How does a nanobody grip a mostly helical surface where a few small and aliphatic side chains lie among charged ones? It has to cover the nonpolar carbon without leaving polar groups buried and unpaired. The target here is a MarR family transcriptional regulator from Bacillota.

Target sequence: MEKECGMWINILSHKLKKRMNANMQSLGLTGVQSRVMHYILVKCADGPVFQRDIENAFGFSRSTATGVLQLMEKNGLIQRESVASDARLKSLIPTEKAAQLEIQVEESLRRTEQHLTRGLSSTQITLFLEVIAHMSENLEC

Starting nanobody: QVQLQESGGGLVQAGGSLRLSCAVSGITVSRYDMYWYRQAPGKQRELVAIIWRIGLIGYADSAKGRFTISRDNTKNTVYLQMDNLKPEDTAVYYCNAKHGIDDYWGQGTQVTVSS

Predicted starting complex, target first:
């Protein structure tokens, strides 16, 4: 017998991802770039952020991380700066363009959530979140 | 122990100005990304402005050019200067501090802009 919950979760996930990708494209971003941009904006105040940190945080190969970061640098989202303790190390510094674009990304996410939940009551949404969280926990075992 | 207390809201005519304050205790504002959100009746809460710990600042399109976020680390306080206010700016304004899993909210302050 086919698993109706799992099938519909996959269908919904694909629909949401497609919409999210289109929204990010209208902002000049990939979904990966938006996640990496957010990470750098948040983490760089705790100390230098390096490419290896991106590799580890996102599970990227070195070549994948290099490609993503090169495009982000080309697009003005990050800059590289030498670290005083080792000039061969280049830390990733977010730009003012990245900061402004992050706000647009957050607004796009909010609008997508509004559209996704249109016609649902707060009670229905709360129950859905409880159910999906429970399903997620079931898959940890 | 963490408290974010918004103040400076009130009733103002369209075209007027208000300065919101978020006085913070129990944490140091310079160690957090600091946000202003607002929520109008019947609407979802929306981001207005952010000042990241590194000093970068961002504004929602509705706020850009009219609102200014700032931080005074010696007073442990974040501000939102709101100029050229419009009736659409009527909402409860919330201060928010985020760092890692920490996500602290104030109680909000009402801003009402009359036409």
């Amino acid at each position: 017998m086919e698993k109706e919950c799992g099938m519909w979760i996959n269908i919904l996930s694909h629909k949401l991802k497609k919409r999210m990708n289109a929204n990010m494209q209208s902002l000049g971003l990939t979904g990966v770039q938006s996640r990496v941009m957010h990470y750098i904006l948040v983490k760089c105040a705790d100390g230098p952020v390096f490419q290896r940190d991106i590799e580890n945080a996102f599970g990227f190969s070195r070549s994948t991380a290099t490609g993503v970061l090169q495009l982000m640098e080309k697009n003005g989202l990050i800059q590289r700066e030498s670290v005083a303790s080792d000039a061969r190390l280049k830390s990733l510094i977010p730009t003012e363009k990245a900061a402004q674009l992050e706000i647009q990304v957050e607004e796009s996410l909010r609008r997508t959530e509004q559209h996704l939940t249109r016609g649902l009551s707060s009670t229905q949404i709360t129950l859905f979140l409880e159910v999906i969280a429970h399903m997620s926990e079931n898959l940890e075992c | 122990q963490v408290q974010l207390q918004e103040s400076g809201g009130g009733l103002v005519q369209a075209g007027g100005s208000l300065r919101l304050s978020c006085a913070v205790s129990g944490i140091t504002v310079s160690r957090y990304d600091m946000y202003w959100y607002r929520q109008a009746p019947g609407k979802q809460r929306e981001l207005v402005a952010i000042i990241w710990r590194i000093g970068l600042i961002g504004y929602a399109d509705s706020a850009k050019g009219r609102f200014t976020i700032s931080r005074d680390n010696t007073k442990n306080t974040v501000y939102l200067q709101m100029d050229n206010l419009k009736p659409e700016d009527t909402a409860v304004y919330y201060c928010n501090a985020k760092h890692g899993i920490d996500d602290y909210w104030g109680q909000g302050t009402q801003v009402t802009v009359s036409s």

Every structure and outcome below is a prediction drawn from models of the two proteins together, and none is measured. Numbering runs sequentially along each chain, without an antibody scheme. Mutated residues always belong to the binder, and the residues they touch belong to the target. Each trial modifies the parent, the best design so far.

## Trial 1

What does L56N/H99N do? Leu56 in CDR2 rests on the target's Pro94, Thr95, Glu96 and Ala99, while His99 in CDR3 grazes Asp46.

Result: Computed binding drops sharply, and no reliable pose emerges. A polar amide may cover Leu56's patch poorly, though the two mutations cannot be separated.

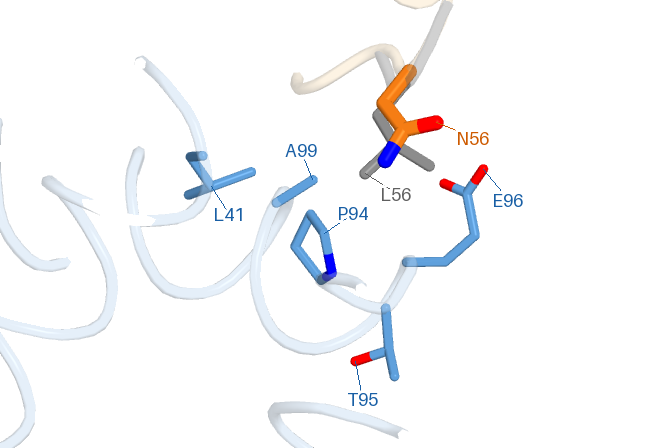
L56N overlaid on the parent's pose near Pro94 and Ala99, with the old side chain gray, the new one orange and target residues blue. The close-ups each come from a single predicted structure, whose polar contacts are dashed; the text goes by what most predictions agree on, which may be fewer bonds.

## Trial 2

How does L56R/Y59W fare? It replaces the same leucine, along with CDR2's Tyr59, which brushes Gln100 and Ile103.

Result: It comes out far behind in the prediction, with no settled placement. Arginine could in principle pair with the target's Glu96, but both new side chains may be too large.

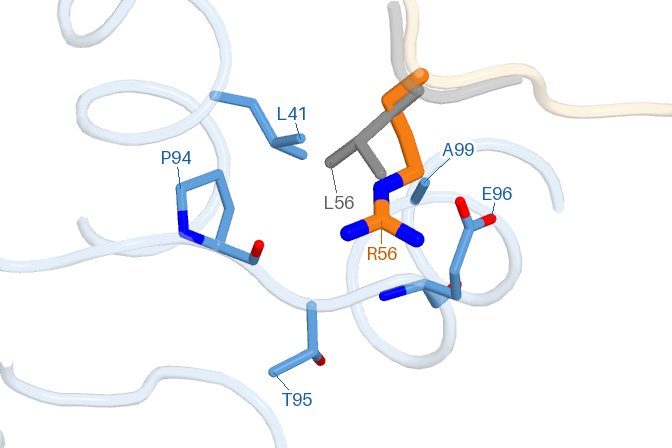
L56R overlaid on the parent's pose, beside Pro94, Glu96 and Ala99.

## Trial 3

What follows from D33P/Y35K/I57S/G58K? In CDR1, Asp33 grazes Val42 and Tyr35 grazes Glu106. In CDR2, Ile57 and Gly58 lightly touch Ala99 and Gln100, with Gly58 also reaching Ile103.

Result: The calculation strongly disfavors it and finds no dependable pose. Such light contacts do not explain the loss.

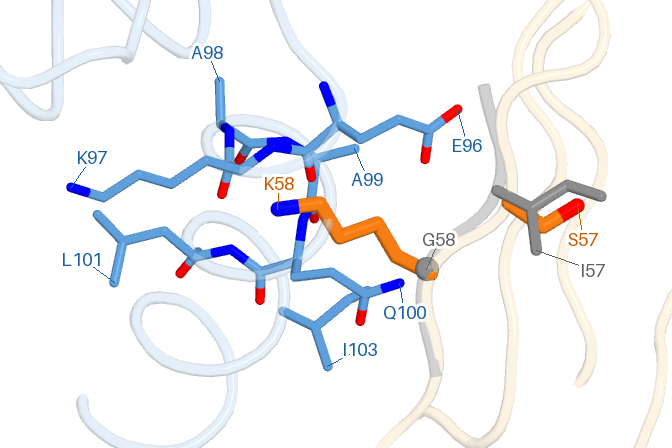
G58K and I57S overlaid on the parent's pose, near Ala99, Gln100 and Ile103.

## Trial 4

What about L56W alone, at the leucine lying against Pro94 through Ala99?

Result: Computed binding goes down, and the pose is uncertain. Tryptophan is also hydrophobic, so size and shape probably matter here.

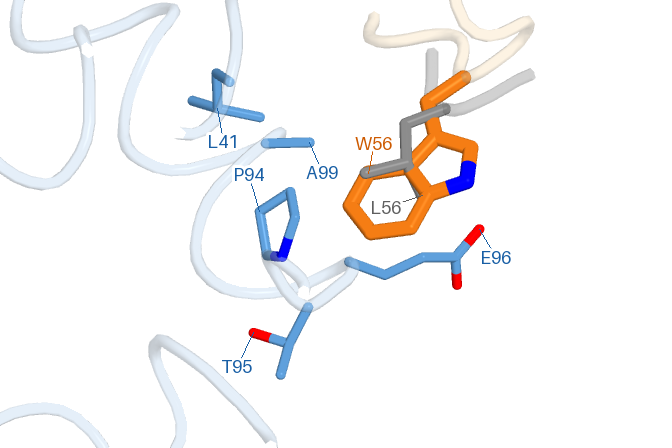
L56W beside Pro94, Thr95, Glu96 and Ala99.

## Trial 5

How does I50T/R53Q/I57V/H99R compare? In CDR2, Ile50 sits against Ile103, and Arg53 lies on Ala45, hydrogen-bonds to Val42's backbone and forms a salt bridge with Asp46. Ile57 grazes Ala99 and Gln100, and His99 grazes Asp46.

Result: It comes out ahead in the prediction and becomes the parent. Gln53 keeps only Ala45, Thr50 and Val57 just brush Ile103 and Ala99 respectively, and Arg99 has no lasting partner. These thinner contacts do not explain the gain.

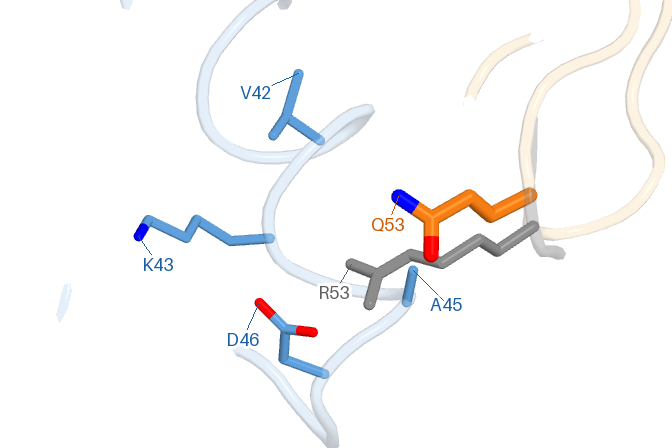
R53Q beside Val42, Ala45 and Asp46.

## Trial 6

What is the effect of T50Y/W52N? Thr50 skims Ile103, while CDR2's Trp52 covers Leu41, Ala99, Glu102 and Ile103.

Result: The modelled interface deteriorates badly, leaving no credible pose. Asparagine probably cannot replace the ring's nonpolar surface, and Tyr50 may crowd the helix.

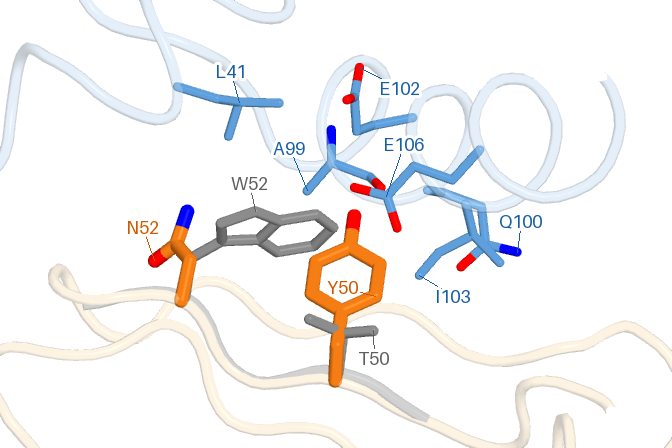
W52N and T50Y overlaid on the parent's pose, near Leu41, Ala99 and Ile103.

## Trial 7

Where does L56Y/Y59I lead? Leu56 contacts Pro94, Glu96 and Ala99, and Tyr59 now makes a backbone hydrogen bond to Gln100.

Result: The pair is predicted to be very harmful, with no clear docking. Isoleucine retains the backbone groups, so the ring at 56 is a plausible but unproven cause.

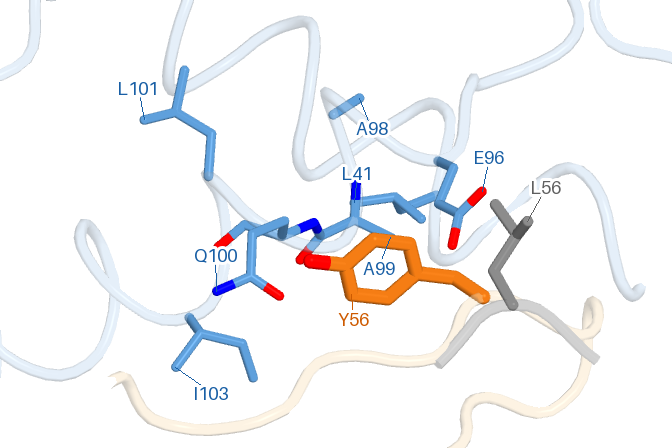
L56Y overlaid on the parent's pose, beside Glu96 and Ala99.

## Trial 8

What does I54V/V57F/G58Y/Y59L do to CDR2? Ile54 nestles against Cys44, Ala45 and Pro94. Val57 brushes Ala99, Gly58 brushes Gln100 and Ile103, and Tyr59 bonds to Gln100.

Result: Computed binding falls steeply, and the pose is unresolved. Two added rings may be too bulky, and valine may underfill Ile54's niche.

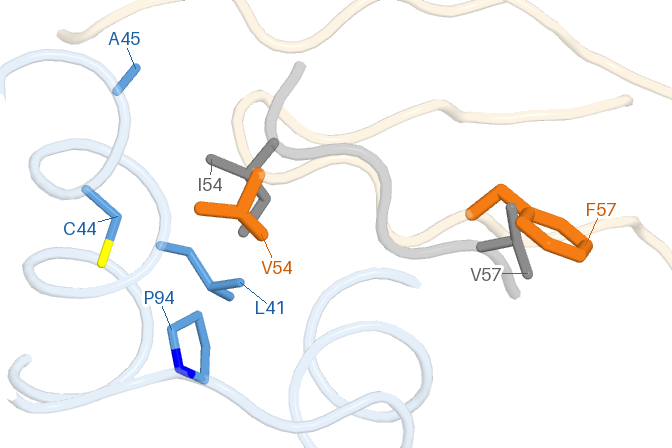
I54V and V57F, with the target's Leu41, Cys44, Ala45 and Pro94.

## Trial 9

How does Y35F/I54E/G58V/Y59F perform? Tyr35 hydrogen-bonds to Glu106 in this parent, and Ile54, Gly58 and Tyr59 have the partners just described.

Result: It is heavily disfavored by the calculation and has no trustworthy pose. Phenylalanine lacks Tyr35's hydroxyl, and Glu54 would put charge in a nonpolar niche. Either could contribute.

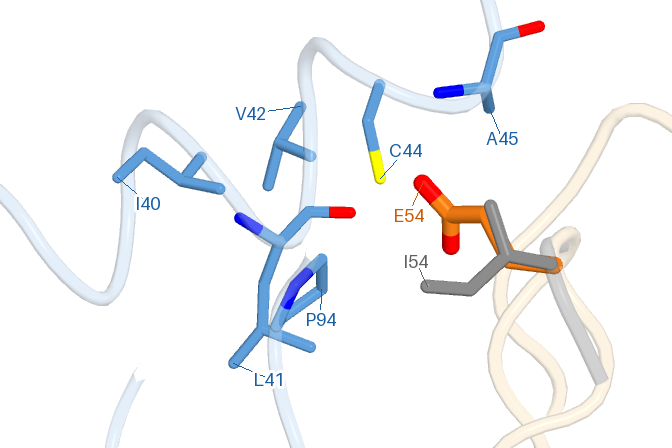
I54E overlaid on the parent's pose, near Cys44, Ala45 and Pro94.

## Trial 10

What happens with Y35L/G58S? Tyr35 bonds to Glu106, while Gly58 lies lightly against Gln100 and Ile103.

Result: The variant lands far behind in the prediction, without a convincing pose. The lost tyrosine may matter, as may a hydroxyl placed beside the target's Ile103.

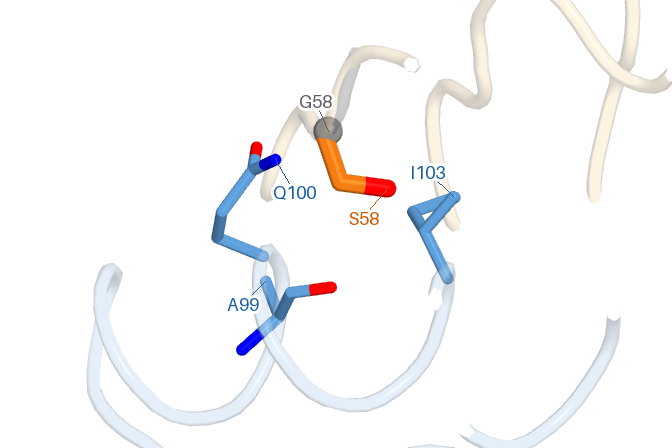
G58S overlaid on the parent's pose, beside Ala99, Gln100 and Ile103.

## Trial 11

And D33Q/Y35R/L56F/G58E? Asp33 grazes Val42, Tyr35 bonds to Glu106, Leu56 covers Pro94, Glu96 and Ala99, and Gly58 skims Gln100 and Ile103.

Result: A large loss of binding is predicted, with no firm placement. A ring at 56 fits the earlier pattern, but no single cause is isolated.

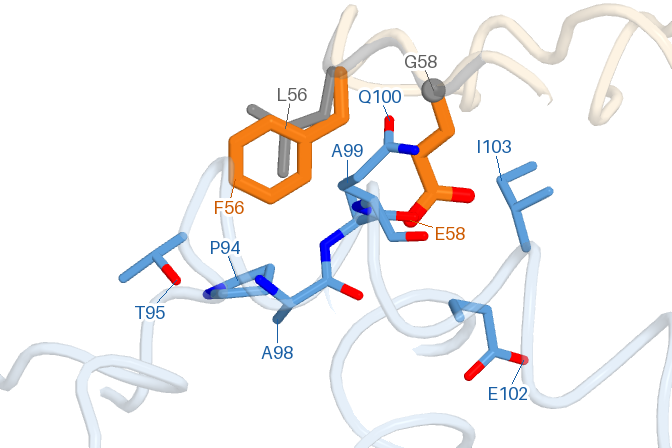
L56F and G58E overlaid on the parent's pose, near Pro94, Ala99 and Ile103.

## Trial 12

What comes of D33H/Q53T? Asp33 only just reaches Val42, and Gln53 rests on Ala45.

Result: The modelled interface improves, and both mutations carry forward. His33 lies against Val42 and hydrogen-bonds to its backbone, while Thr53 keeps Ala45. The binder's Arg99 gains a salt bridge with Asp46, though Ile54 loses Ala45. Histidine may help because it can donate to a backbone carbonyl, which a charged aspartate cannot.

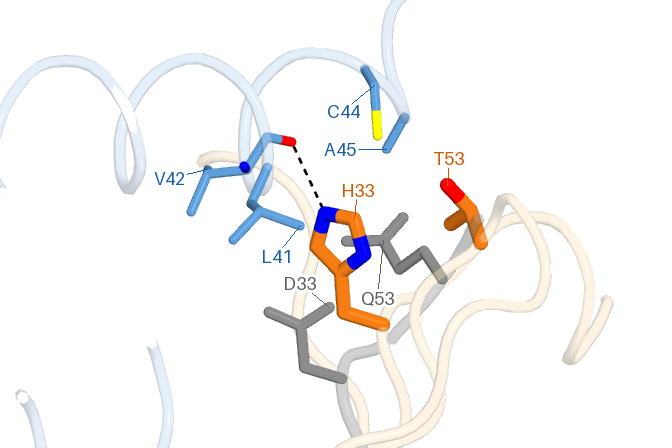
D33H and Q53T beside Leu41, Val42, Cys44 and Ala45.

## Trial 13

How does R31E/H33V/T53K/G100D compare? CDR1's Arg31 grazes Ala45, His33 bonds to Val42, Thr53 rests on Ala45, and CDR3's Gly100 has no regular partner.

Result: The calculation disfavors it. Lys53 keeps Ala45 and forms a salt bridge with Asp46, but Arg99 loses its own. Glu31, Val33 and Asp100 make no stable contact. Trading one bridge for another probably cannot repay the loss of His33.

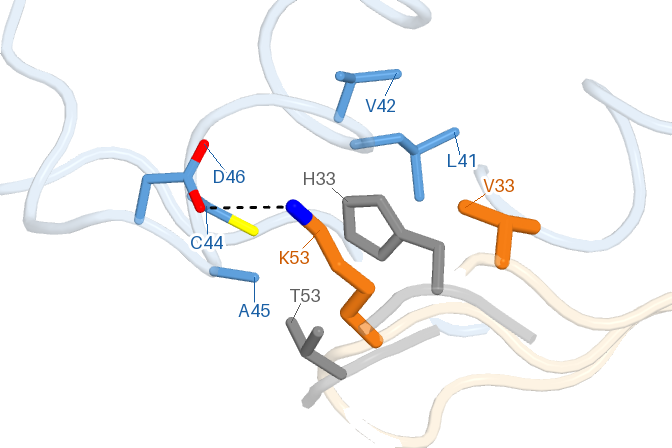
T53K and H33V near Val42, Ala45 and Asp46.

## Trial 14

What does H33V/W52F/V57T/D102L bring? His33 holds Val42, Trp52 lies on Leu41 and Glu102, and Val57 brushes Ala99. The binder's Asp102, in CDR3, has no persistent contact.

Result: Computed binding goes far down, with no reliable pose. Valine cannot make His33's hydrogen bond, which may account for part of this.

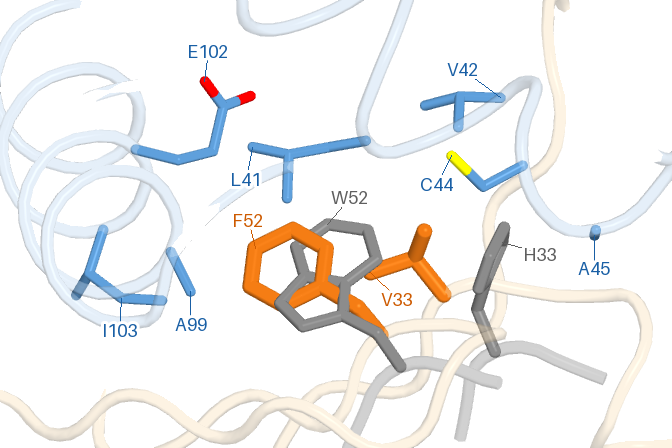
W52F and H33V near Leu41, Val42, Ala99 and Glu102.

## Trial 15

How does W52F/G58P/R99N/I101H fare? Trp52 contacts Leu41 and Glu102, and Gly58 skims Ala99 and Ile103. Arg99 bonds to Ala45's backbone and pairs with Asp46, while CDR3's Ile101 has no steady partner.

Result: The set is predicted to be helpful and becomes the parent. Phe52 covers Leu41 and Ala99, and Pro58 sits against Ala99, Gln100 and Ile103. Asn99 merely grazes the target, but His101 hydrogen-bonds to Asp46. His33 adds Cys44 and a bond to Leu41's backbone, while Leu56 loses Pro94. Proline may supply compact packing and stiffness, though credit cannot be assigned. Phe52 is evidently tolerated in this setting.

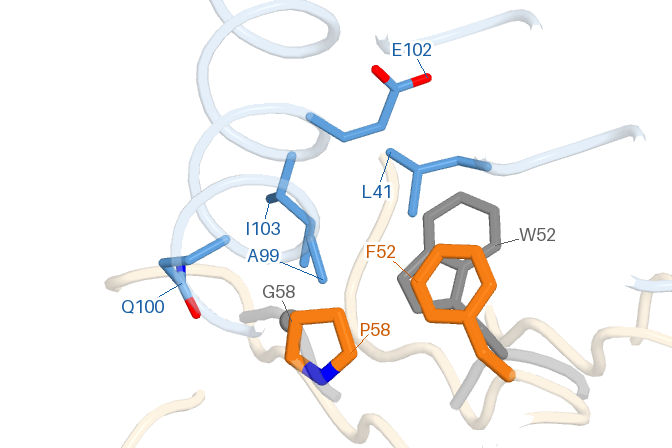
W52F and G58P beside Leu41, Ala99, Gln100 and Ile103.

## Trial 16

What does T50I do, restoring the starting residue where Thr50 lightly touches Ile103?

Result: Computed binding goes up, and the mutation is kept. Ile50 packs against Ile103, probably because its larger nonpolar surface suits that aliphatic partner. The framework contacts also shift: the binder's Arg45 and Leu47 gain backbone hydrogen bonds to Arg110 and Glu107 respectively. Its Gln44 moves from Arg110 and Glu113 to Arg111, and its Glu46 stops packing against Arg110.

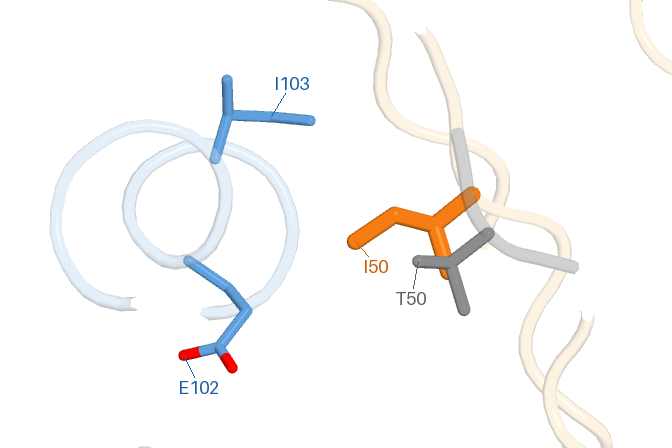
T50I beside Glu102 and Ile103.

## Trial 17

What about H33I alone? His33 hydrogen-bonds to the backbones of Leu41 and Val42 and lies against Val42, Cys44 and Ala45.

Result: The modelled interface deteriorates greatly. Ile33 still touches Val42 and Ala45 but makes neither hydrogen bond, and the binder's Tyr37 loses Glu106. Nonpolar packing alone appears insufficient here, consistent with both Val33 variants.

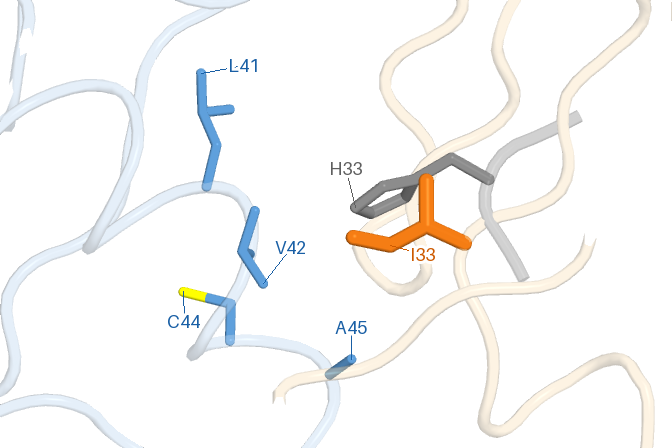
H33I beside Leu41, Val42, Cys44 and Ala45.

## Trial 18

What follows from R31A/Y35D/T53D/I54S? Arg31 grazes Ala45, Tyr35 now grazes Val42, Thr53 rests on Ala45, and Ile54 contacts Cys44 and Pro94.

Result: It comes out well behind in the prediction, a large drop with no dependable pose. Asp53 may repel the target's Asp46, and serine would leave Ile54's niche underfilled.

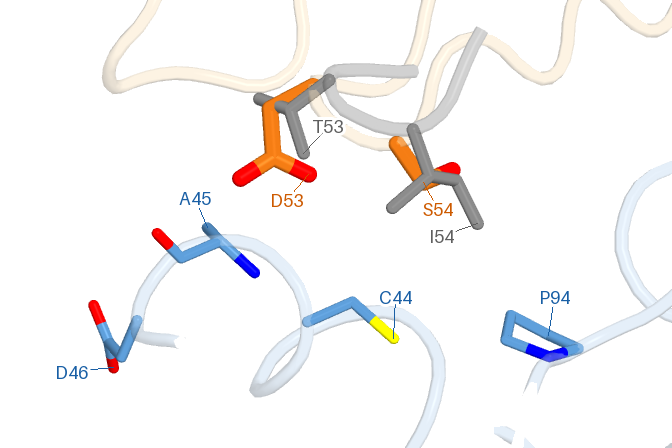
T53D and I54S near Cys44, Ala45, Asp46 and Pro94.

## What the predictions favor

The best design is that of trial 16, which carries D33H/W52F/R53T/I57V/G58P/H99N/I101H relative to the start. It comes out far ahead of the start in the prediction, with a confidently modelled interface.

Final nanobody: QVQLQESGGGLVQAGGSLRLSCAVSGITVSRYHMYWYRQAPGKQRELVAIIFTIGLVPYADSAKGRFTISRDNTKNTVYLQMDNLKPEDTAVYYCNAKNGHDDYWGQGTQVTVSS

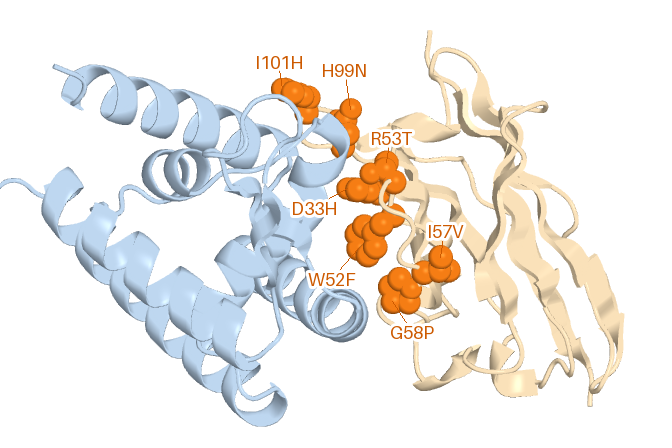
The final complex, with the target pale blue, the binder pale orange and side chains that differ from the start as orange spheres.

The predictions favor a closely fitted nonpolar CDR2: Ile50 on the target's Ile103, an aromatic ring at 52 over Leu41 and Ala99, Ile54 against Cys44 and Pro94, Leu56 on Glu96 and Ala99, and Pro58 along the helix bearing Ile103. Single mutations support Ile50 and Leu56, while the rest is inferred from combinations.

Around this core they favor hydrogen bonds, most clearly from the binder's His33 to the backbone of Leu41 and Val42. The binder's His101 and Gly100 bond to Asp46, Tyr59 to Gln100, and framework Tyr37, Arg45 and Leu47 to Glu106, Arg110 and Glu107 respectively. A salt bridge to Asp46 appears dispensable.

They argue against an aliphatic residue at 33 and against bulky or polar replacements for Leu56. Variants that replace Tyr35 or Ile54, or put charge at 58, are also disfavored, although those mutations are never tested alone.